Biochemist: Which surface does this nanobody cover on its target, a bacterial polymerase beta nucleotidyltransferase domain-containing protein?

The target sequence is: MLDIQPQHLVIVQQILQTYLPNYEVWAFGSRVKGTATTFSDLDLVIISEQPLDLRTLCQVENAFSESDLPYTVDVVDWVATSQKFQQIIKQKYVVIQAKSS

The starting nanobody is: QVQLQESGGGLVQPGGSLRLSCAASGFTFSDNVMYWVRQAPGEGREWVSVINPSGDTTYYADSVKGRFTIARDNVKNTLYLLMDSLKSDDTAVYYCAAAVDDEERIKIKFHWGQGTQVTVSS

Modelled complex:
Amino acid sequence: MLDIQPQHLVIVQQILQTYLPNYEVWAFGSRVKGTATTFSDLDLVIISEQPLDLRTLCQVENAFSESDLPYTVDVVDWVATSQKFQQIIKQKYVVIQAKSS
Amino acid sequence: QVQLQESGGGLVQPGGSLRLSCAASGFTFSDNVMYWVRQAPGEGREWVSVINPSGDTTYYADSVKGRFTIARDNVKNTLYLLMDSLKSDDTAVYYCAAAVDDEERIKIKFHWGQGTQVTVSS
Repeated sequence: MLDIQPQHLVIVQQILQTYLPNYEVWAFGSRVKGTATTFSDLDLVIISEQPLDLRTLCQVENAFSESDLPYTVDVVDWVATSQKFQQIIKQKYVVIQAKSS
Repeated sequence: QVQLQESGGGLVQPGGSLRLSCAASGFTFSDNVMYWVRQAPGEGREWVSVINPSGDTTYYADSVKGRFTIARDNVKNTLYLLMDSLKSDDTAVYYCAAAVDDEERIKIKFHWGQGTQVTVSS
């Protein structure tokens, strides 16, 4: 379902837990649709109800850039997505971090 | 060729008001989420207000809620920020930003204007 090495998934989940611990996060795009190559981006959306703090997003992107991942991780705020784009994401996604209760 | 041009900034006394405008071109303005973002000297950019394509859903940062009003005119392709009860902490460069989607690549890209300076000083 999600085309990512297990050791890479651990890195992604650790970064998300560090900076975005209270958010549900979905993977979408090529690594979910089965069209990814070795170096394809990993596309993530943060399921927010209000716009995310831009400084926090910058910290997350920097953490991914400094990591040992061999591809770019793109992070999108759900609030920044139009209804039309949201429907595209909802067609196929994988939950990689659940919202804590 | 997304273009965003902010205007309406200036020097104002505390408690004063300003109206910022952003003229947009190079994309379908009415289809996209729009942001006002500010950056104070030596600080990172922070979102101030966000408005959905139809204009019926708006968001405000806690620091500006009740004082600022975002609006859009989808006929004129113009975004507005009405700023009331200005404080010295509101001093910043204010940017208009567009979250423009690319459905074929399944991406969203932010495009930024050059900014307009707002200075609140007695």

Structural biologist: It covers a largely hydrophobic patch of helices and loops, beside a cluster of aspartates. All structures and outcomes here are computed rather than measured, with each effect judged by comparing how predicted interfaces score. Numbering runs sequentially along each chain, without an antibody scheme. Each variant is made from, and compared with, the best design so far, called the reference.

Biochemist: In the binder's CDR3, Ala99 rests against target Ala80. What does p.Ala99Asp do?

Structural biologist: The variant ranks far lower, and the model cannot place it reliably. A larger, charged group probably fits poorly against the target's nonpolar methyl.

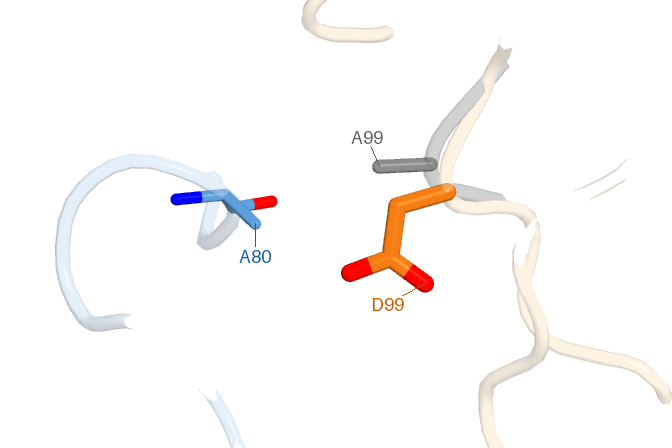
The p.Ala99Asp variant is overlaid on the reference pose near target Ala80, with the old side chain gray, the new one orange and target residues blue. Dashes in these pictures mark polar contacts in a single prediction; only those that persist from model to model count as bonds in the text.

Biochemist: Binder Ile108, also in CDR3, touches target Thr81 and Phe85. What about p.Ile108Tyr?

Structural biologist: It is far inferior by the score. The tyrosine meets target Val75 and Val76 instead, while binder Ala99 and Phe110 lose target Ala80. The ring seems too bulky for the isoleucine's place, disturbing its neighbours.

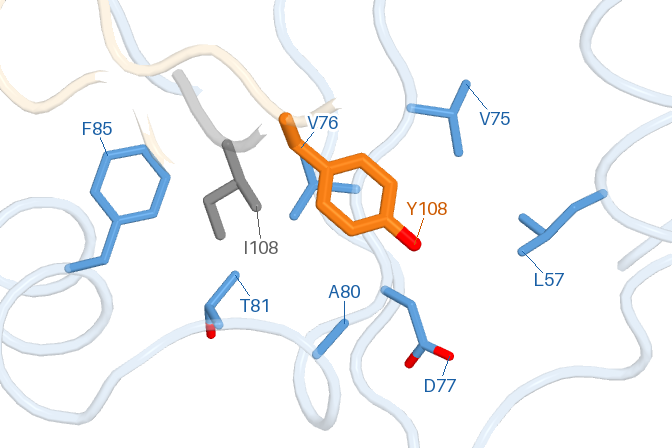
The p.Ile108Tyr substitution is shown with target Val75, Val76, Ala80, Thr81 and Phe85.

Biochemist: Back at binder Ala99, against target Ala80, how does p.Ala99Arg fare?

Structural biologist: By the model, it is much less likely to bind, and no dependable pose emerges. Since both charges do badly, the position probably needs something small and neutral.

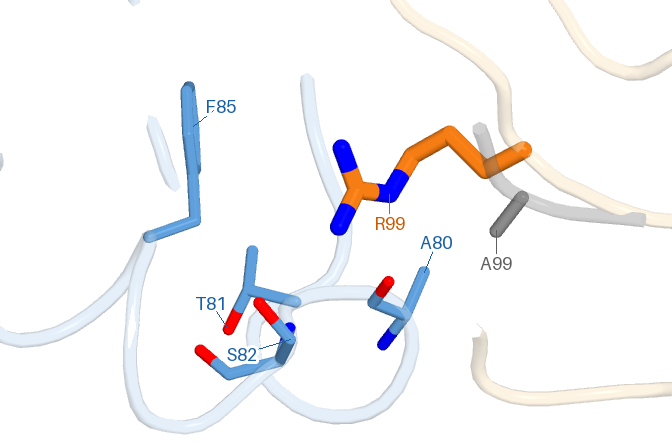
The p.Ala99Arg variant is overlaid on the reference pose near target Ala80, Thr81, Ser82 and Phe85.

Biochemist: Asp101 in CDR3 hydrogen-bonds to target Ser82 and touches Phe85. What follows from p.Asp101His?

Structural biologist: This variant ranks higher and becomes the reference. Histidine keeps the Phe85 contact without that hydrogen bond, while binder Trp47 loses its bond to the target's Leu52 backbone and its contact with Leu54. A mostly neutral ring may suit Phe85 better than a carboxylate does, though the contacts alone don't explain the gain.

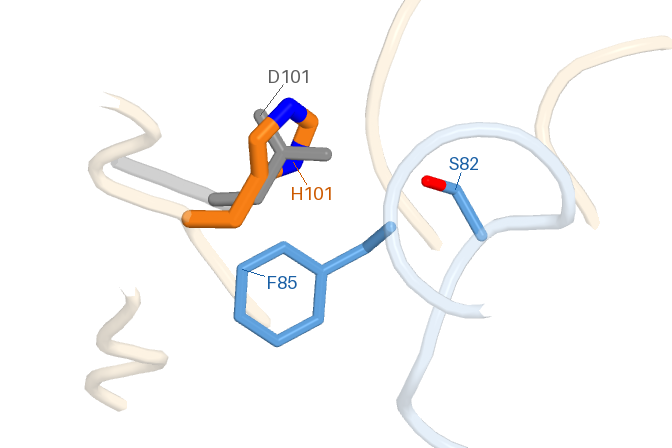
The p.Asp101His substitution is shown with target Ser82 and Phe85.

Biochemist: Val50 in CDR2 lies against Pro51 in a target loop. What happens with p.Val50Trp?

Structural biologist: It ranks far below the reference, with no trustworthy placement. The space beside the proline may fit valine closely, leaving no room for an indole.

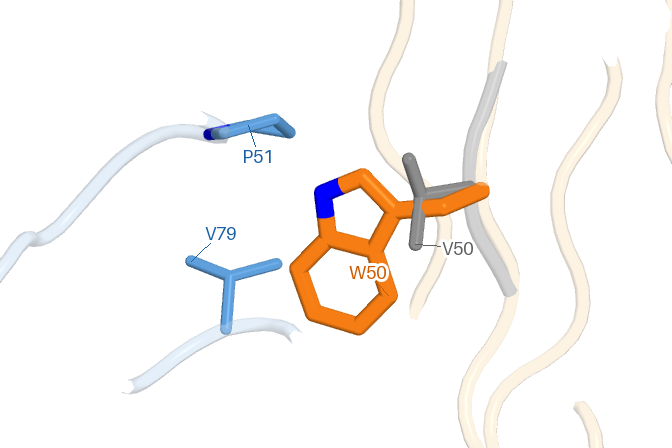
The p.Val50Trp variant is overlaid on the reference pose near target Pro51 and Val79.

Biochemist: Val33 in CDR1 touches target Ala80. And p.Val33Ile?

Structural biologist: The score marks it as far inferior, and its position on the target is uncertain. Isoleucine adds just one carbon, which suggests very tight packing around Ala80.

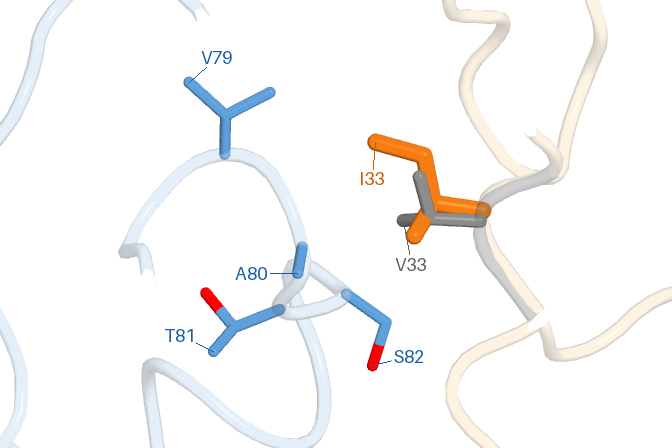
The p.Val33Ile variant is overlaid on the reference pose near target Val79, Ala80, Thr81 and Ser82.

Biochemist: Phe110 in CDR3 also meets target Ala80. What does p.Phe110Val do?

Structural biologist: The variant ranks lower. Valine makes no consistent target contact, and binder Glu103 stops resting against target Lys84. The phenyl ring apparently supplies reach that valine lacks.

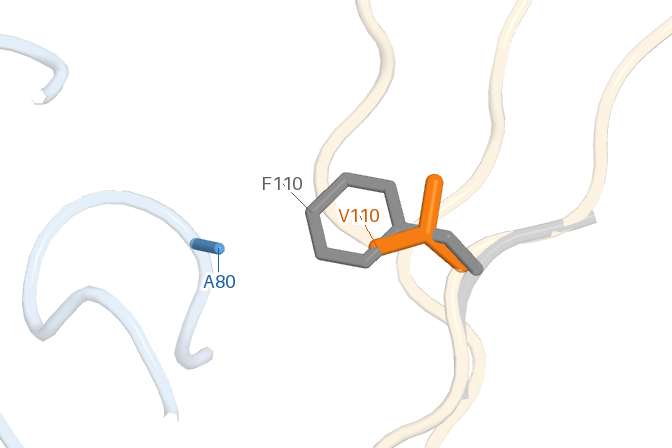
The p.Phe110Val substitution is shown with target Ala80.

Biochemist: In the reference, CDR3's Ile106 touches target Phe28, Lys33, Phe85 and Ile88. How about p.Ile106Gly?

Structural biologist: It is less likely to bind, by the model. Glycine only grazes Phe85. Binder Glu103 loses its packing with target Lys84, and binder Lys107 its salt bridge to target Asp43. Removing the side chain probably uncovers a hydrophobic patch and loosens the loop.

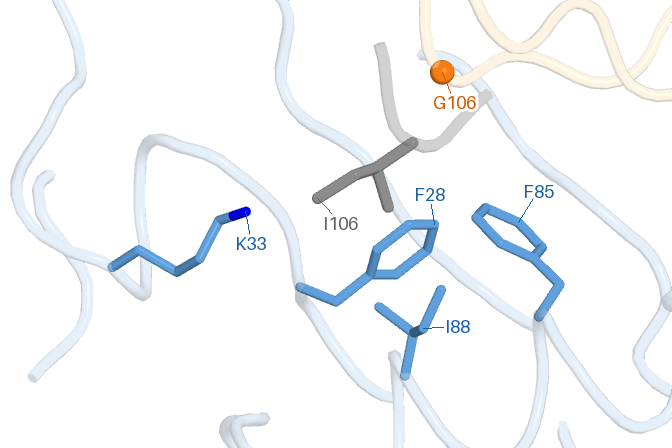
The p.Ile106Gly substitution is shown with target Phe28, Lys33, Phe85 and Ile88.

Biochemist: Tyr59 in CDR2 lies across target Gln50, Pro51 and Val79. What comes of p.Tyr59Asn?

Structural biologist: It ranks much lower, and the model finds no convincing arrangement. Aromatic rings stack well against proline, and a short amide presumably cannot replace that broad face.

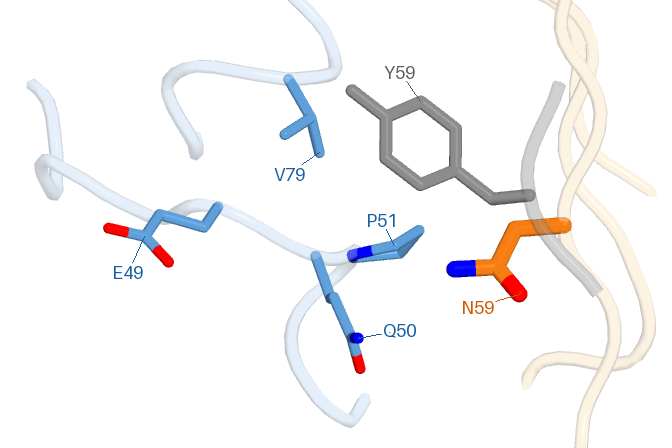
The p.Tyr59Asn substitution is shown with target Glu49, Gln50, Pro51 and Val79.

Biochemist: Lys107 in CDR3 forms salt bridges with target Asp41, Asp43 and Asp74. What about p.Lys107Asn?

Structural biologist: By the score, it is far inferior. Asparagine merely brushes target Phe28, Asp43 and Phe85, and a new hydrogen bond from binder Tyr35 to target Asp77 does not compensate. The acidic cluster seems to need a long, positively charged partner.

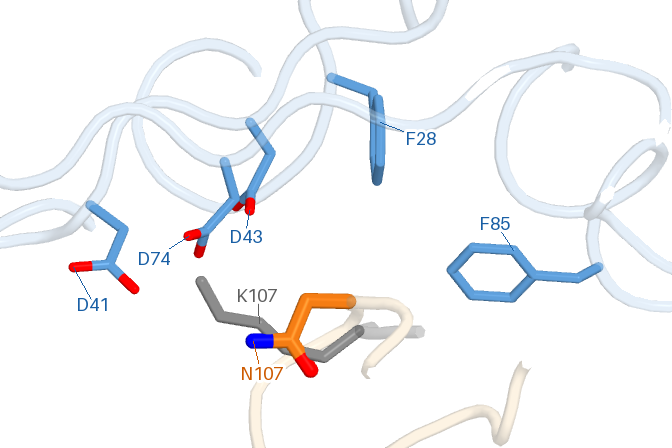
The p.Lys107Asn substitution is shown with target Phe28, Asp41, Asp43, Asp74 and Phe85.

Biochemist: Tyr35 in CDR1 sits against target Ala80. How does p.Tyr35Val compare?

Structural biologist: The model makes it far less likely to bind and leaves its pose unresolved. Valine is probably too short to fill the ring's place beside Ala80.

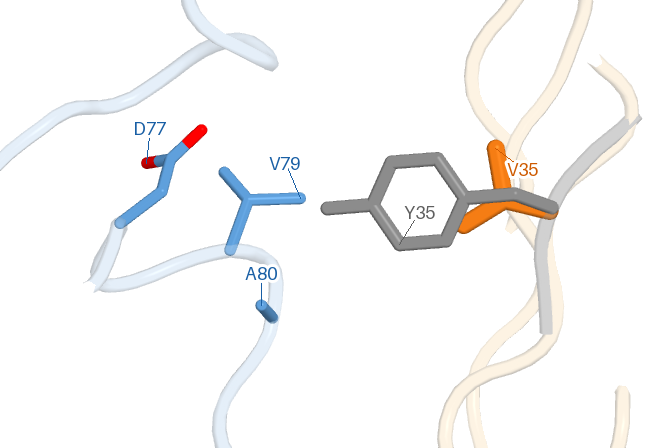
The p.Tyr35Val variant is overlaid on the reference pose near target Asp77, Val79 and Ala80.

Biochemist: Returning to binder Val50, on target Pro51, what does p.Val50Thr do?

Structural biologist: It ranks far lower. The pose shifts, and threonine has no lasting target contact. Binder Trp47 loses target Pro51, including the backbone hydrogen bond, and binder Tyr59 loses target Gln50. Instead, binder Tyr35 and Trp47 meet target Leu54, and binder Glu103 meets target Phe85. Threonine is about valine's size, so nonpolar character appears to matter as well as fit.

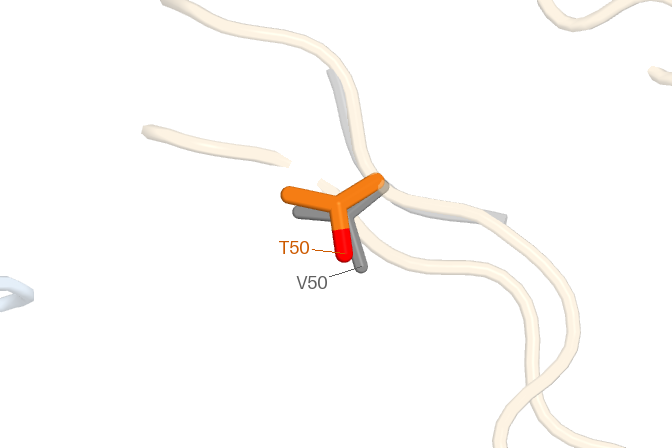
The p.Val50Thr substitution is shown with the old binder overlaid on the new pose and no target residue close enough to draw.

Biochemist: And p.Tyr59Arg, replacing the binder ring that spans target Gln50, Pro51 and Val79?

Structural biologist: That variant is much inferior by the score and cannot be positioned with confidence. Neither a short nor a long polar side chain replaces tyrosine, which points to the aromatic ring.

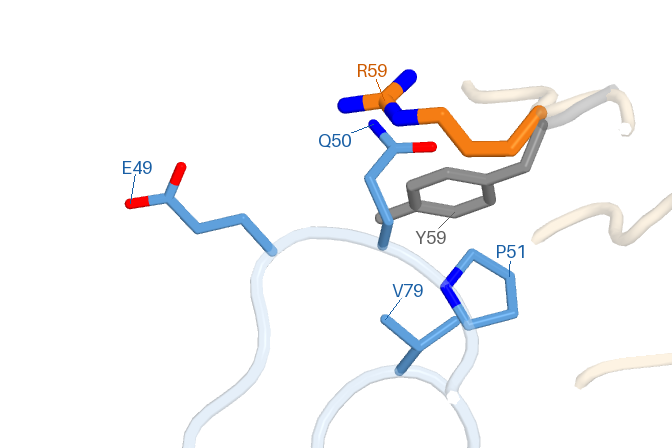
The p.Tyr59Arg variant is overlaid on the reference pose near target Glu49, Gln50, Pro51 and Val79.

Biochemist: Thr58 in CDR2 has no consistent target contact. What happens with p.Thr58Pro?

Structural biologist: Binding is far less likely, by the model, and no reliable complex emerges. Proline restricts the backbone and removes its amide hydrogen, so it may displace the neighbouring binder Tyr59.

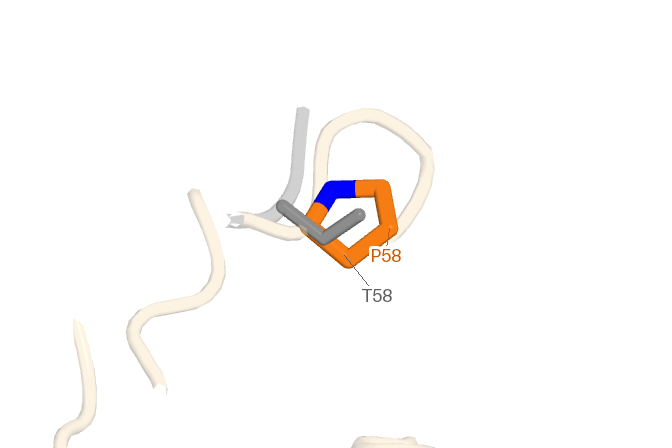
The p.Thr58Pro variant is overlaid on the reference pose, with no target residue close enough to draw.

Biochemist: Binder Ile106 contacts target Phe28, Lys33, Phe85 and Ile88. How does p.Ile106Leu fare?

Structural biologist: It is superior by the score and becomes the reference, keeping His101. Leucine retains Phe28, Phe85 and Ile88 but not Lys33. Its different branching may fit this hydrophobic patch better while preserving the bulk that glycine lacks.

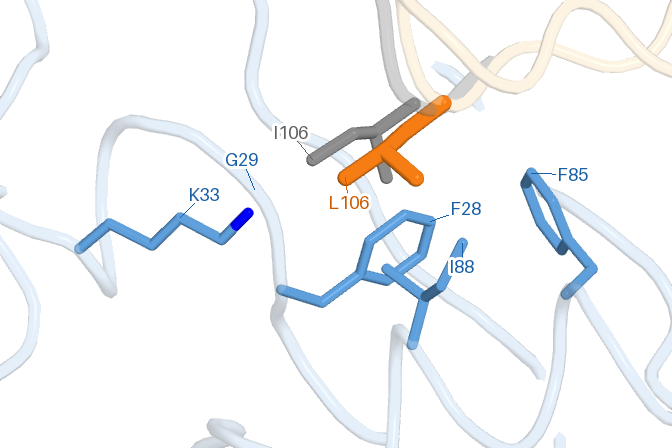
The p.Ile106Leu substitution is shown with target Phe28, Gly29, Lys33, Phe85 and Ile88.

Biochemist: Asn32 in CDR1 makes no lasting target contact. What about p.Asn32Asp?

Structural biologist: It ranks higher, so Asp32 joins His101 and Leu106 in the reference. Aspartate makes no lasting contact either, so the contacts don't explain the result.

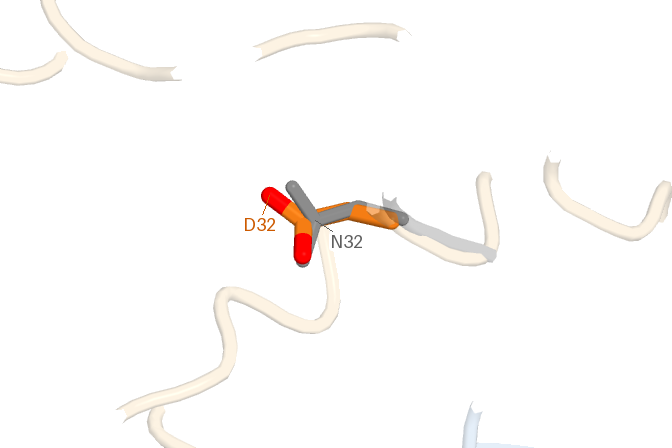
The p.Asn32Asp substitution is shown with no target residue close enough to draw.

Biochemist: Binder Val50 still rests against target Pro51. What does p.Val50Leu do?

Structural biologist: The variant ranks far lower. Leucine touches Pro51 and also reaches target Val79, so added contact need not help. Together with tryptophan and threonine, this suggests a position needing both valine's compact shape and its nonpolar surface.

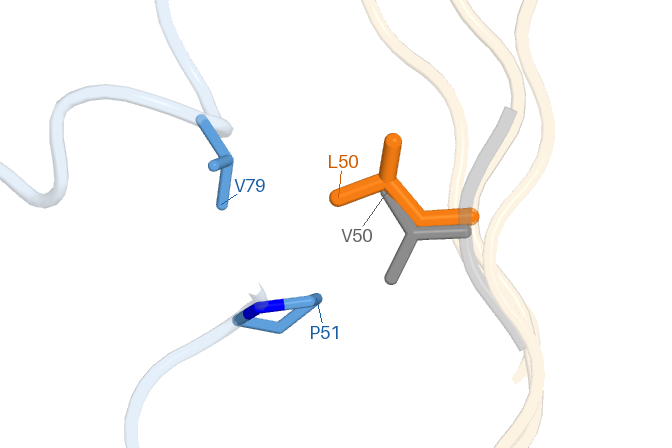
The p.Val50Leu substitution is shown with target Pro51 and Val79.

Biochemist: Which design is best overall?

Structural biologist: The one carrying p.Asn32Asp, p.Asp101His and p.Ile106Leu. It ranks far above the start, with a confidently predicted interface.

Its sequence is: QVQLQESGGGLVQPGGSLRLSCAASGFTFSDDVMYWVRQAPGEGREWVSVINPSGDTTYYADSVKGRFTIARDNVKNTLYLLMDSLKSDDTAVYYCAAAVHDEERLKIKFHWGQGTQVTVSS

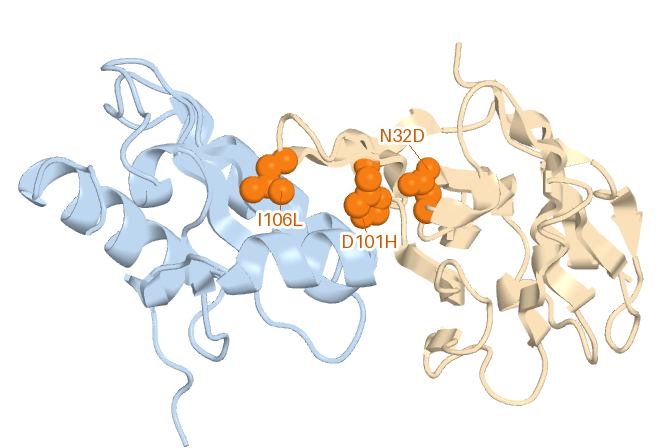
The whole final complex is shown with the target pale blue, the binder pale orange and the side chains that differ from the start as orange spheres.

Biochemist: What does this target want from a binder?

Structural biologist: The predictions favor a close fit around target Ala80, with small nonpolar side chains at binder Val33 and Ala99 and aromatic rings at Tyr35 and Phe110. Target Pro51 is best served by binder Val50, the Tyr59 ring and framework Trp47, which hydrogen-bonds to its backbone. Nearby, framework Val37 covers target Leu54.

Around target Phe85, they favor aliphatic side chains at binder Leu106 and Ile108, plus His101, which in the final model also hydrogen-bonds to the backbone of target Ala80 and Ser82. Target Asp41, Asp43 and Asp74 call for the positive charge of binder Lys107. Binder Asp32 is favored for reasons that remain unclear.

In the binder, the predictions argue against extra bulk at 33, 50 and 108, charged residues at 99, polarity at 50 and proline at 58. They also disfavor giving up the rings at 35, 59 and 110, the hydrophobic side chain at 106 or the positive charge at 107.